# Mutations in a minibinder against a sulfotransferase family protein

The target is a sulfotransferase family protein from Synechococcus sp. ROS8604.

Target sequence: MREKLKDLYYKRKLENLNNDLVFIHVPKAGGTYLRSQLNNYLNVYIDDWHEIKLHHLNSRQKAIVCLRDPIKRFESAFYSKLHMKQNLNNKESELYMRYPDVNEFTKELIANPSIVQKYCWGNRSVPMLSRYSRLSYWFGSIRQIKKNRSKILNVIRTEYIDLDLKDIYDLYGIVPDNIKWKKNKKPESKYPKLSESNINYLKSYLAEEYQISNYLLSSFNKHSYSNTLTDENRL

Starting binder sequence: MKTEEEIIEEIINKFEIILEKYKKGKDVTDKEHKELYELLKALAKDKEDKDEFLDEFSKTRDPQELLDILNDVLD

Folding the sequences together gives this model.
């Protein structure tokens, strides 16, 4: 019973809430901006620890989920502590000394996949490679998502947070004052981007992440019901 | 003699306090760590890898790592 203690803790926490809406907080998927917007018009419980899972919700509660492209999430996870100026532990310091950009880390991952064990430990892993940072940690398998389908209100795209929040507002008859219709502008990154060859490797390496992400989007985001990914990238 | 259920309940109550304080920048105290260590010993009493759980627990003050070790010993 691998999750017995955590399951009890979070199920009890959620039972004691007066919130009907729960934000399942997947890290590095644009949650900082969304957190600042969620409670302008809604009463959402926001999980600061990234530990609340879909199956923890009771029958009264529904999840709001924000998802980012898995390769972009991988890249963001690699650079996250440098962006946030957090103190590095010994493993993190060694990681960034050896691999100062994500391309160098990805090349080593290709050549020597065992580096995952060296630098990943529970939910403290820097890159999105441990079981505690994969989408299946929060949602389980596609079979488990289907079983818990009624617990999902909406899935929000990181690039279109304001537009996708409007879909939730429409469900509740809320007319917000200012909604952006355009893709959210990303801050300029000072760190190197992934190369095309590393992107191609990572598409295979992150295949399960794409399966779960695409299922959640096609099922719970009305803008992603269209059968082309290029629609998400045009705006 | 505490039952497994009573030990689990005590751990849950302690982590509610610990996690709330940690959000506010307050680390796990030596007293809190020692109390959790004794609860881990009680949970692990019949485990073949008891000493491994105790060793890993003693090496960290990160409340998420502490909770993961306590969760894994119940597996």
């Amino acid at each position: 019973m691998r999750e017995k203690l955590k399951d009890l803790y979070y199920k009890r926490k959620l039972e004691n809430l007066n919130n009907d809406l729960v934000f399942i907080h997947v890290p590095k998927a644009g949650g900082t901006y969304l957190r600042s917007q969620l409670n302008n018009y809604l009463n959402v419980y926001i999980d600061d620890w990234h530990e609340i899972k879909l199956h923890h919700l009771n029958s009264r509660q529904k999840a709001i989920v924000c998802l980012r492209d898995p390769i972009k999430r991988f890249e963001s996870a690699f650079y996250s502590k440098l962006h946030m100026k957090q103190n590095l532990n010994n493993k993190e310091s060694e990681l960034y000394m050896r691999y100062p950009d994500v391309n160098e880390f990805t090349k080593e991952l290709i050549a020597n996949p065992s580096i995952v064990q060296k630098y990943c430990w529970g939910n403290r892993s820097v890159p999105m490679l441990s079981r505690y940072s994969r989408l299946s940690y929060w949602f389980g398998s596609i079979r488990q998502i289907k079983k818990n389908r009624s617990k999902i209100l909406n899935v929000i795209r990181t690039e279109y947070i304001d537009l996708d929040l409007k879909d939730i507002y429409d469900l509740y008859g809320i007319v917000p004052d200012n909604i952006k219709w355009k893709k959210n502008k990303k801050p300029e990154s000072k760190y190197p981007k992934l190369s095309e060859s590393n992107i191609n490797y990572l598409k295979s390496y992150l295949a399960e992440e794409y399966q779960i992400s695409n299922y959640l989007l096609s099922s719970f985001n009305k803008h992603s019901y269209s059968n082309t990914l290029t629609d998400e990238n045009r705006l | 003699m505490k039952t497994e259920e009573e030990i689990i309940e005590e751990i849950i109550n302690k982590f509610e306090i610990i996690l709330e304080k940690y959000k506010k920048g307050k680390d796990v105290t030596d007293k809190e760590h020692k109390e959790l260590y004794e609860l881990l010993k009680a949970l692990a009493k019949d485990k073949e890898d008891k000493d491994e759980f105790l060793d890993e627990f003693s090496k960290t003050r990160d409340p998420q790592e502490l909770l993961d070790i306590l969760n894994d010993v119940l597996d």

All structures here are predicted, and every effect on binding is judged from how a model scores the interface, with nothing measured.

## D72E

The first variant lengthens Asp72, in helix 4 of the binder, to glutamate. The aspartate makes only glancing contact with the target's Tyr132.

The modelled interface deteriorates, and the starting design remains the incumbent, the best design so far. The variant cannot be placed reliably on the target. Since the charge is conserved and the original contact is marginal, the contacts do not explain the loss.

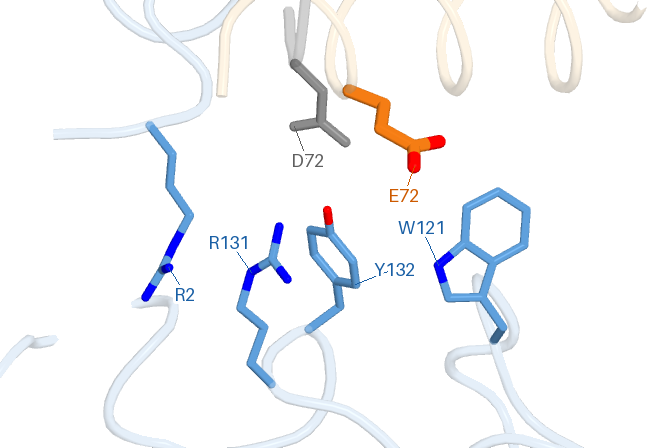
D72E near the target's Arg2, Trp121, Arg131 and Tyr132, with the old side chain in gray, the new one in orange and target residues in blue. The close-ups each come from a single predicted structure, whose polar contacts are dashed; the text follows the consensus of the predictions, so the two can differ.

## I12T

Ile12, in binder helix 1, lies against the target's Leu5, Leu8 and Tyr9. The mutation to threonine keeps the β-branch but makes the side chain smaller and polar.

This variant is inferior by the score, and its position on the target is uncertain. Threonine probably covers less of the hydrophobic patch while bringing a hydroxyl into surroundings that favor hydrocarbon.

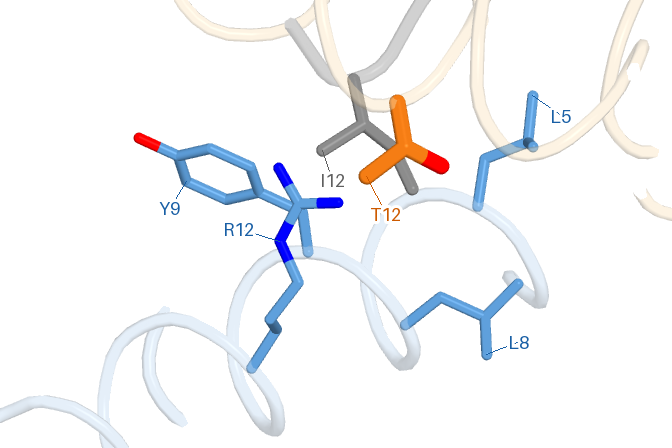
I12T with the target's Leu5, Leu8, Tyr9 and Arg12.

## D75L

The binder's last residue, Asp75, lies in a loop and forms a salt bridge with the target's Arg2. Here it becomes leucine.

By the score, the result is inferior to the starting design. No dependable binding mode emerges. Leucine cannot pair with arginine, and the loss of that charge pair is a plausible cause, at least in this version of the interface.

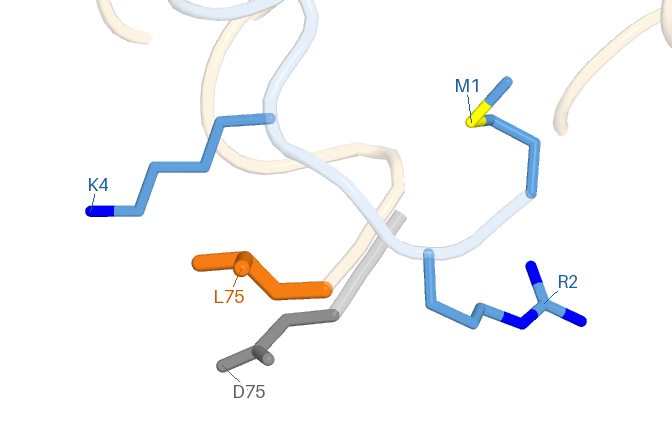
D75L beside the target's Met1, Arg2 and Lys4.

## N71S

Asn71, in binder helix 4, hydrogen-bonds to the backbone of the target's Lys4, Leu5 and Lys6 and rests against Glu3, Leu5 and Lys6. Serine offers a shorter polar side chain.

With serine the modelled interface deteriorates, and the model settles on no clear arrangement of the chains. An amide can donate and accept hydrogen bonds through separate atoms, and a lone hydroxyl on a shorter stalk probably cannot reproduce that grip on the target backbone.

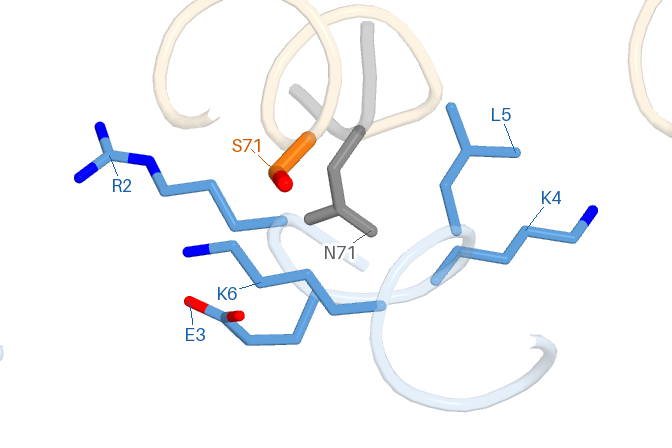
N71S with the target's Arg2, Glu3, Lys4, Leu5 and Lys6.

## E9R

Glu9, in binder helix 1, forms a salt bridge with the target's Arg12. Mutation to arginine reverses its charge.

The variant is inferior by the score and has no well-defined placement. An attractive pair gives way to two positive charges, which may be more than the starting interface can absorb.

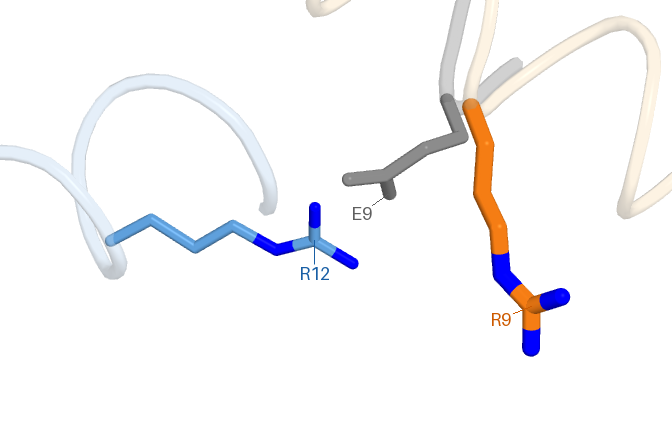
E9R near the target's Arg12, with the variant laid onto the earlier design's pose.

## E9T

The same binder glutamate, still paired with the target's Arg12, is now replaced by short, neutral threonine.

Again the modelled interface deteriorates, leaving the geometry of the complex in doubt. Threonine introduces no repulsion, so the feature shared with E9R is loss of the salt bridge. The starting design appears to rely on it, although threonine's low helix propensity could also contribute.

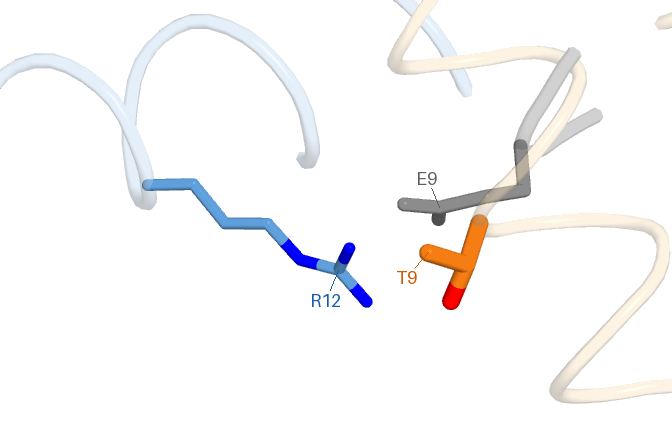
E9T near the target's Arg12.

## N71L

Leucine replaces the binder's Asn71, whose amide bonds to the target backbone from Lys4 to Lys6. The two side chains are similar in size and shape, but leucine is nonpolar.

The score rates this variant inferior, and no trustworthy complex is predicted. Serine keeps polarity without reach, and leucine keeps bulk without polarity. Together they suggest that the site needs hydrogen-bonding groups held at the right distance from the target backbone.

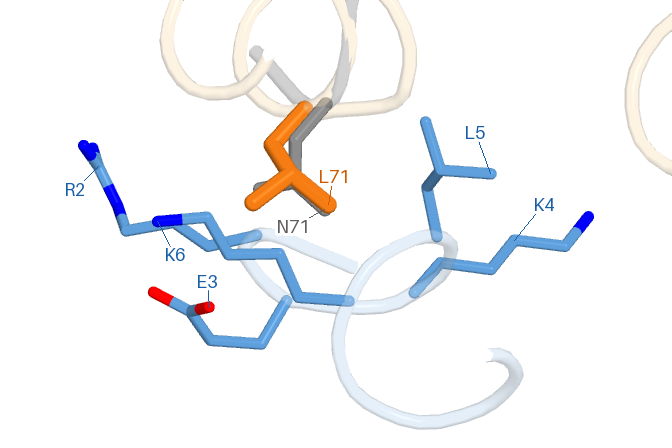
N71L with the target's Arg2, Glu3, Lys4, Leu5 and Lys6, the variant being laid onto the earlier design's pose.

## E4R

Near the start of binder helix 1, Glu4 makes a salt bridge with the target's Lys4. This mutation substitutes arginine.

The modelled interface improves, and E4R is carried forward in the new incumbent. The salt bridge is gone, and the binder's Arg4 sits close to the like charge of the target's Arg2, so local contacts do not account for the gain. Elsewhere, the binder's Gln64 acquires a hydrogen bond to the backbone of the target's Trp49. A small shift in how the binder sits may be responsible.

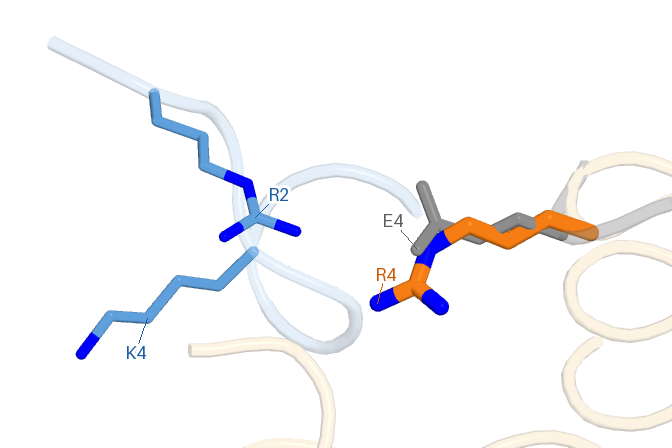
E4R with the target's Arg2 and Lys4.

## Q64Y

In the E4R incumbent, Gln64 of binder helix 4 hydrogen-bonds to the backbone of the target's Trp49 and touches both Trp49 and Arg124. It is exchanged for tyrosine.

This variant is far inferior by the score, with no reliable docking arrangement. The rigid ring may be hard to accommodate beside the target loop, and its distant hydroxyl is unlikely to replace the amide's hydrogen bond.

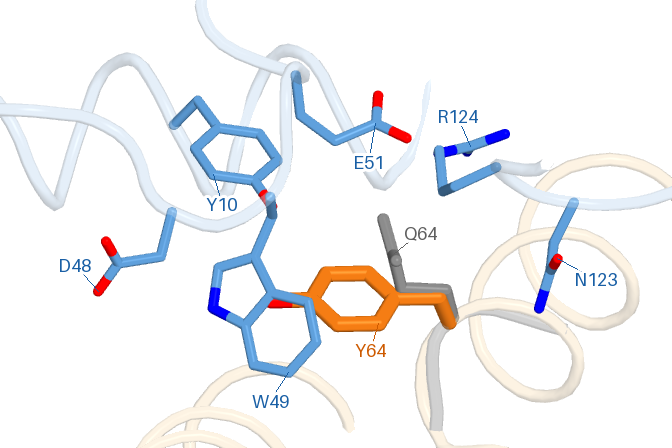
Q64Y, laid onto the earlier design's pose, with the target's Tyr10, Asp48, Trp49, Glu51, Asn123 and Arg124.

## Q64T

Threonine is next to replace the binder's Gln64, putting a small polar side chain at the contact with the target's Trp49 and Arg124.

The modelled interface deteriorates, though less than with tyrosine, and the binder's placement is again unresolved. Threonine is probably too short to reach the target loop. Both replacements lack glutamine's combination of length and flexibility, which may be what this position requires.

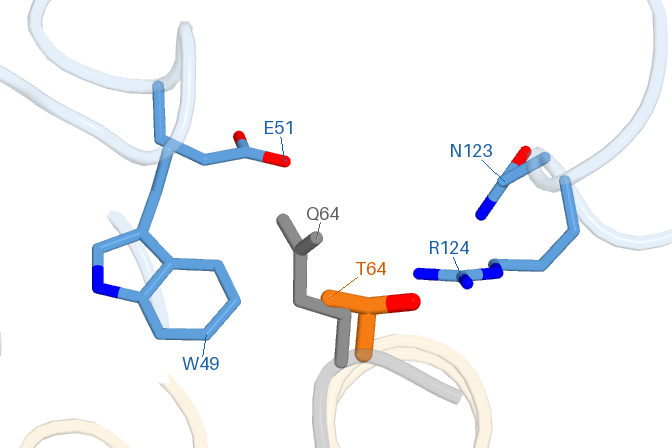
Q64T with the target's Trp49, Glu51, Asn123 and Arg124.

## L19H

Leu19, in binder helix 1, makes nonpolar contacts with the target's Tyr9 and Trp49. It becomes histidine in the E4R incumbent.

The variant is far superior by the score, so the incumbent now carries both E4R and L19H. His19 hydrogen-bonds to the target's Tyr9 and Asp48 while lying against Lys13 and Trp49. The imidazole seems well suited to this mixed site, since its flat ring preserves packing and its nitrogens engage polar groups that leucine cannot. It thereby links the target's helix to the loop bearing Trp49.

Nearby contacts also reorganize. The binder's Phe15 now rests against the target's Tyr9 and bonds to it through the binder backbone. The binder's Glu16 leaves the target's Tyr9 and Lys13 for a salt bridge with Arg12, and the binder's Tyr22 loses contact with the target's Trp49. The gain may reflect this whole rearrangement.

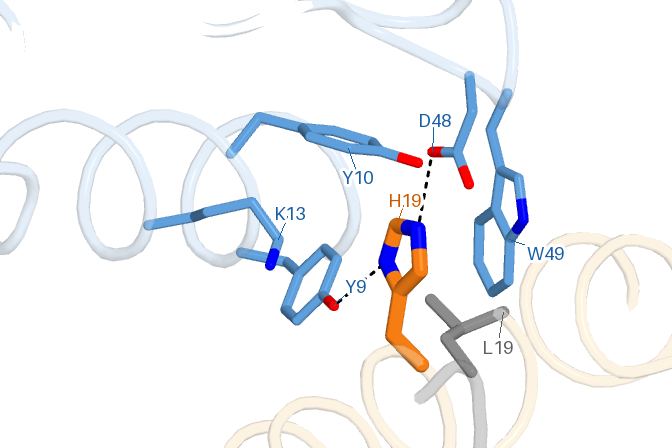
L19H with the target's Tyr9, Tyr10, Lys13, Asp48 and Trp49.

## E9N

In the double mutant, the binder's Glu9 still forms its salt bridge with the target's Arg12. Asparagine shortens the side chain and removes its charge.

The modelled interface is essentially unchanged, and the incumbent stands. Asn9 only grazes the target's Arg12. The binder's Glu16 also pairs with that arginine in the incumbent, which may make the bridge from position 9 dispensable.

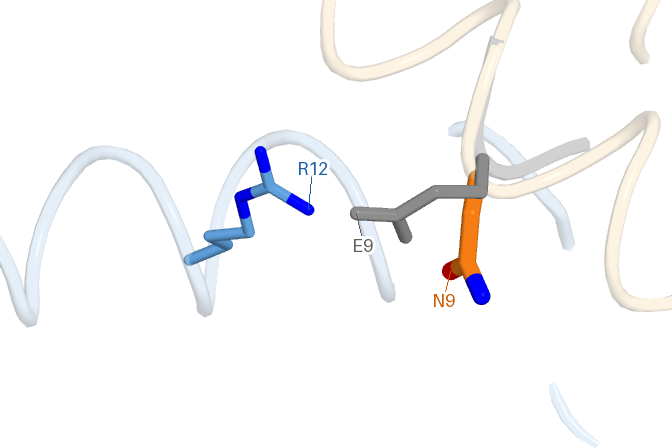
E9N near the target's Arg12.

## L74S

Leu74, toward the end of binder helix 4, contacts the target's Leu5 in the incumbent. The mutation replaces it with small, polar serine.

The modelled interface deteriorates sharply, and the binder no longer has a convincing position. Serine probably leaves part of the target's Leu5 uncovered. It may also weaken packing between the binder's own helices, a possibility this variant cannot separate from the direct contact.

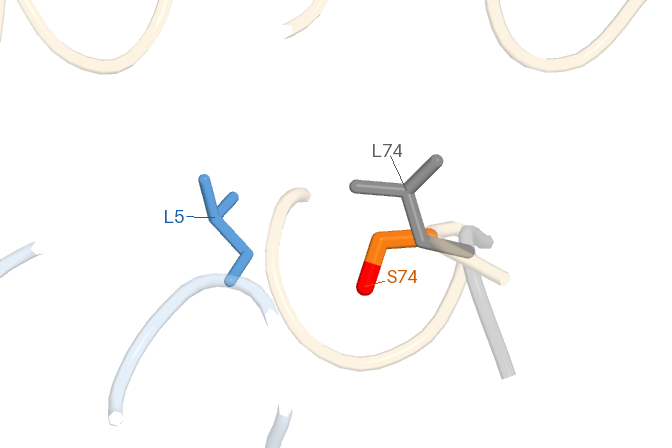
L74S beside the target's Leu5, with the variant laid onto the earlier design's pose.

## E9R with E4R and L19H

Arginine again replaces the binder's Glu9, the salt-bridge partner of the target's Arg12, this time in the double mutant.

The variant is comparable to the incumbent by the score and is not adopted. Arg9 makes no persistent contact with the target. The mutation that harms the starting design is thus tolerated here, perhaps because the binder's Glu16 can satisfy the target's Arg12 and His19 secures the interface. The value of a salt bridge appears to depend on the contacts around it.

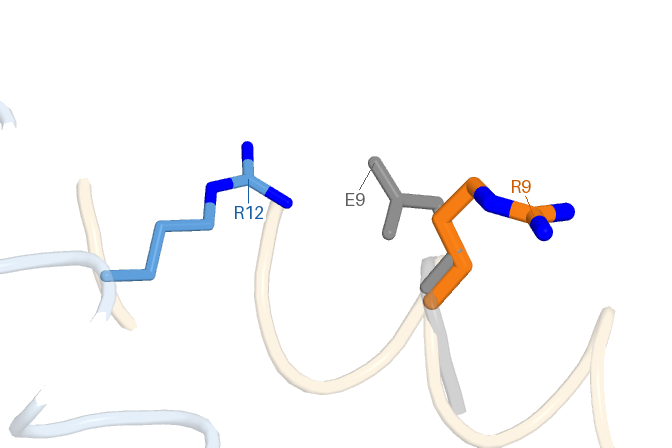
E9R in the double mutant, near the target's Arg12.

## Q64K

The binder's Gln64 touches the target's Trp49 and hydrogen-bonds to its backbone in the incumbent. Lysine supplies another long, flexible side chain, with a positive charge.

The score shows no appreciable difference, so glutamine is retained. Lys64 gives up the backbone bond but lies against the target's Trp49 and Glu51, forming a salt bridge with the latter. The binder's Glu56 and Asp72 gain salt bridges to the target's Arg124, while the binder's Glu16 loses its bridge to Arg12. These exchanges seem to cancel. The result fits a preference for length and flexibility at position 64, although tyrosine and threonine were assessed without His19.

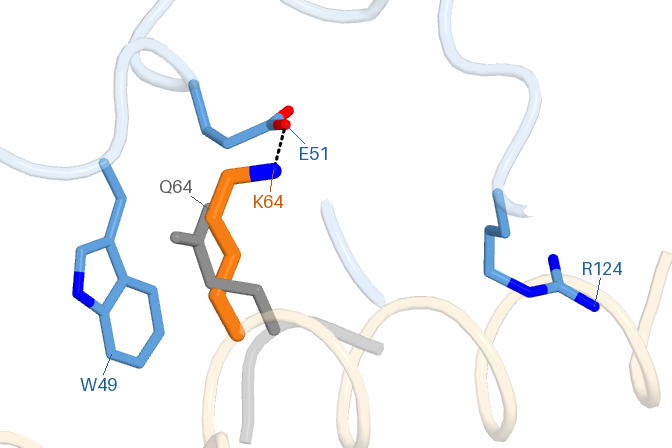
Q64K with the target's Trp49, Glu51 and Arg124.

## The final design and what the target favors

The best design overall carries E4R and L19H. It is far superior to the starting design by the score, and its interface is predicted with confidence.

Final binder sequence: MKTREEIIEEIINKFEIIHEKYKKGKDVTDKEHKELYELLKALAKDKEDKDEFLDEFSKTRDPQELLDILNDVLD

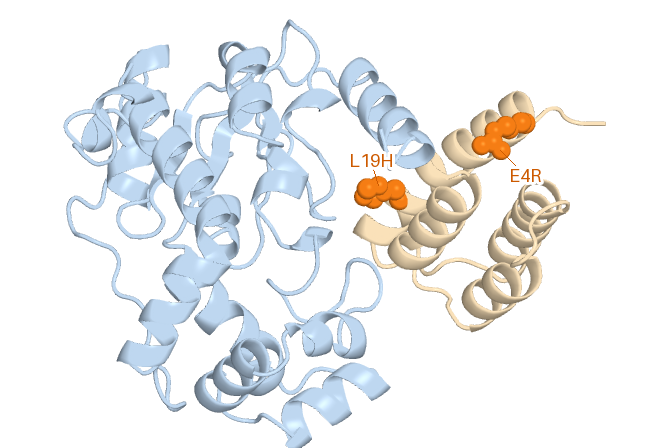
The whole final complex, with the target in pale blue, the binder in pale orange and the side chains that differ from the start as orange spheres.

The predictions favor a binder whose helices 1 and 4 cover the target's Leu5, Leu8 and Tyr9 with hydrophobic side chains. Binder residues Ile11, Ile12, Phe15, Leu67 and Leu74 provide this surface, and small polar replacements at positions 12 and 74 are disfavored.

Around that patch, the predictions favor polar groups with suitable reach. Histidine at binder position 19 brings the largest gain, combining packing with hydrogen bonds to the target's Tyr9 and Asp48. Asparagine at binder position 71 engages the target backbone at Leu5 and Lys6, and is preferred to serine or leucine. Position 64 suits a long, flexible glutamine or lysine beside the target's Trp49, whereas tyrosine and threonine are best avoided.

Charge preferences depend more on context. The binder's Glu9 and Glu16 pair with the target's Arg12, Glu20 with Lys13, and Asp68 with Lys6, yet binder position 9 tolerates asparagine or arginine once E4R and L19H are present. Arginine is favored over glutamate at binder position 4 for reasons that remain unclear, and the aspartates at 72 and 75 are preferred to their replacements in the starting design. Overall, the predictions favor preserving hydrophobic cover and well-placed hydrogen bonds ahead of any single salt bridge.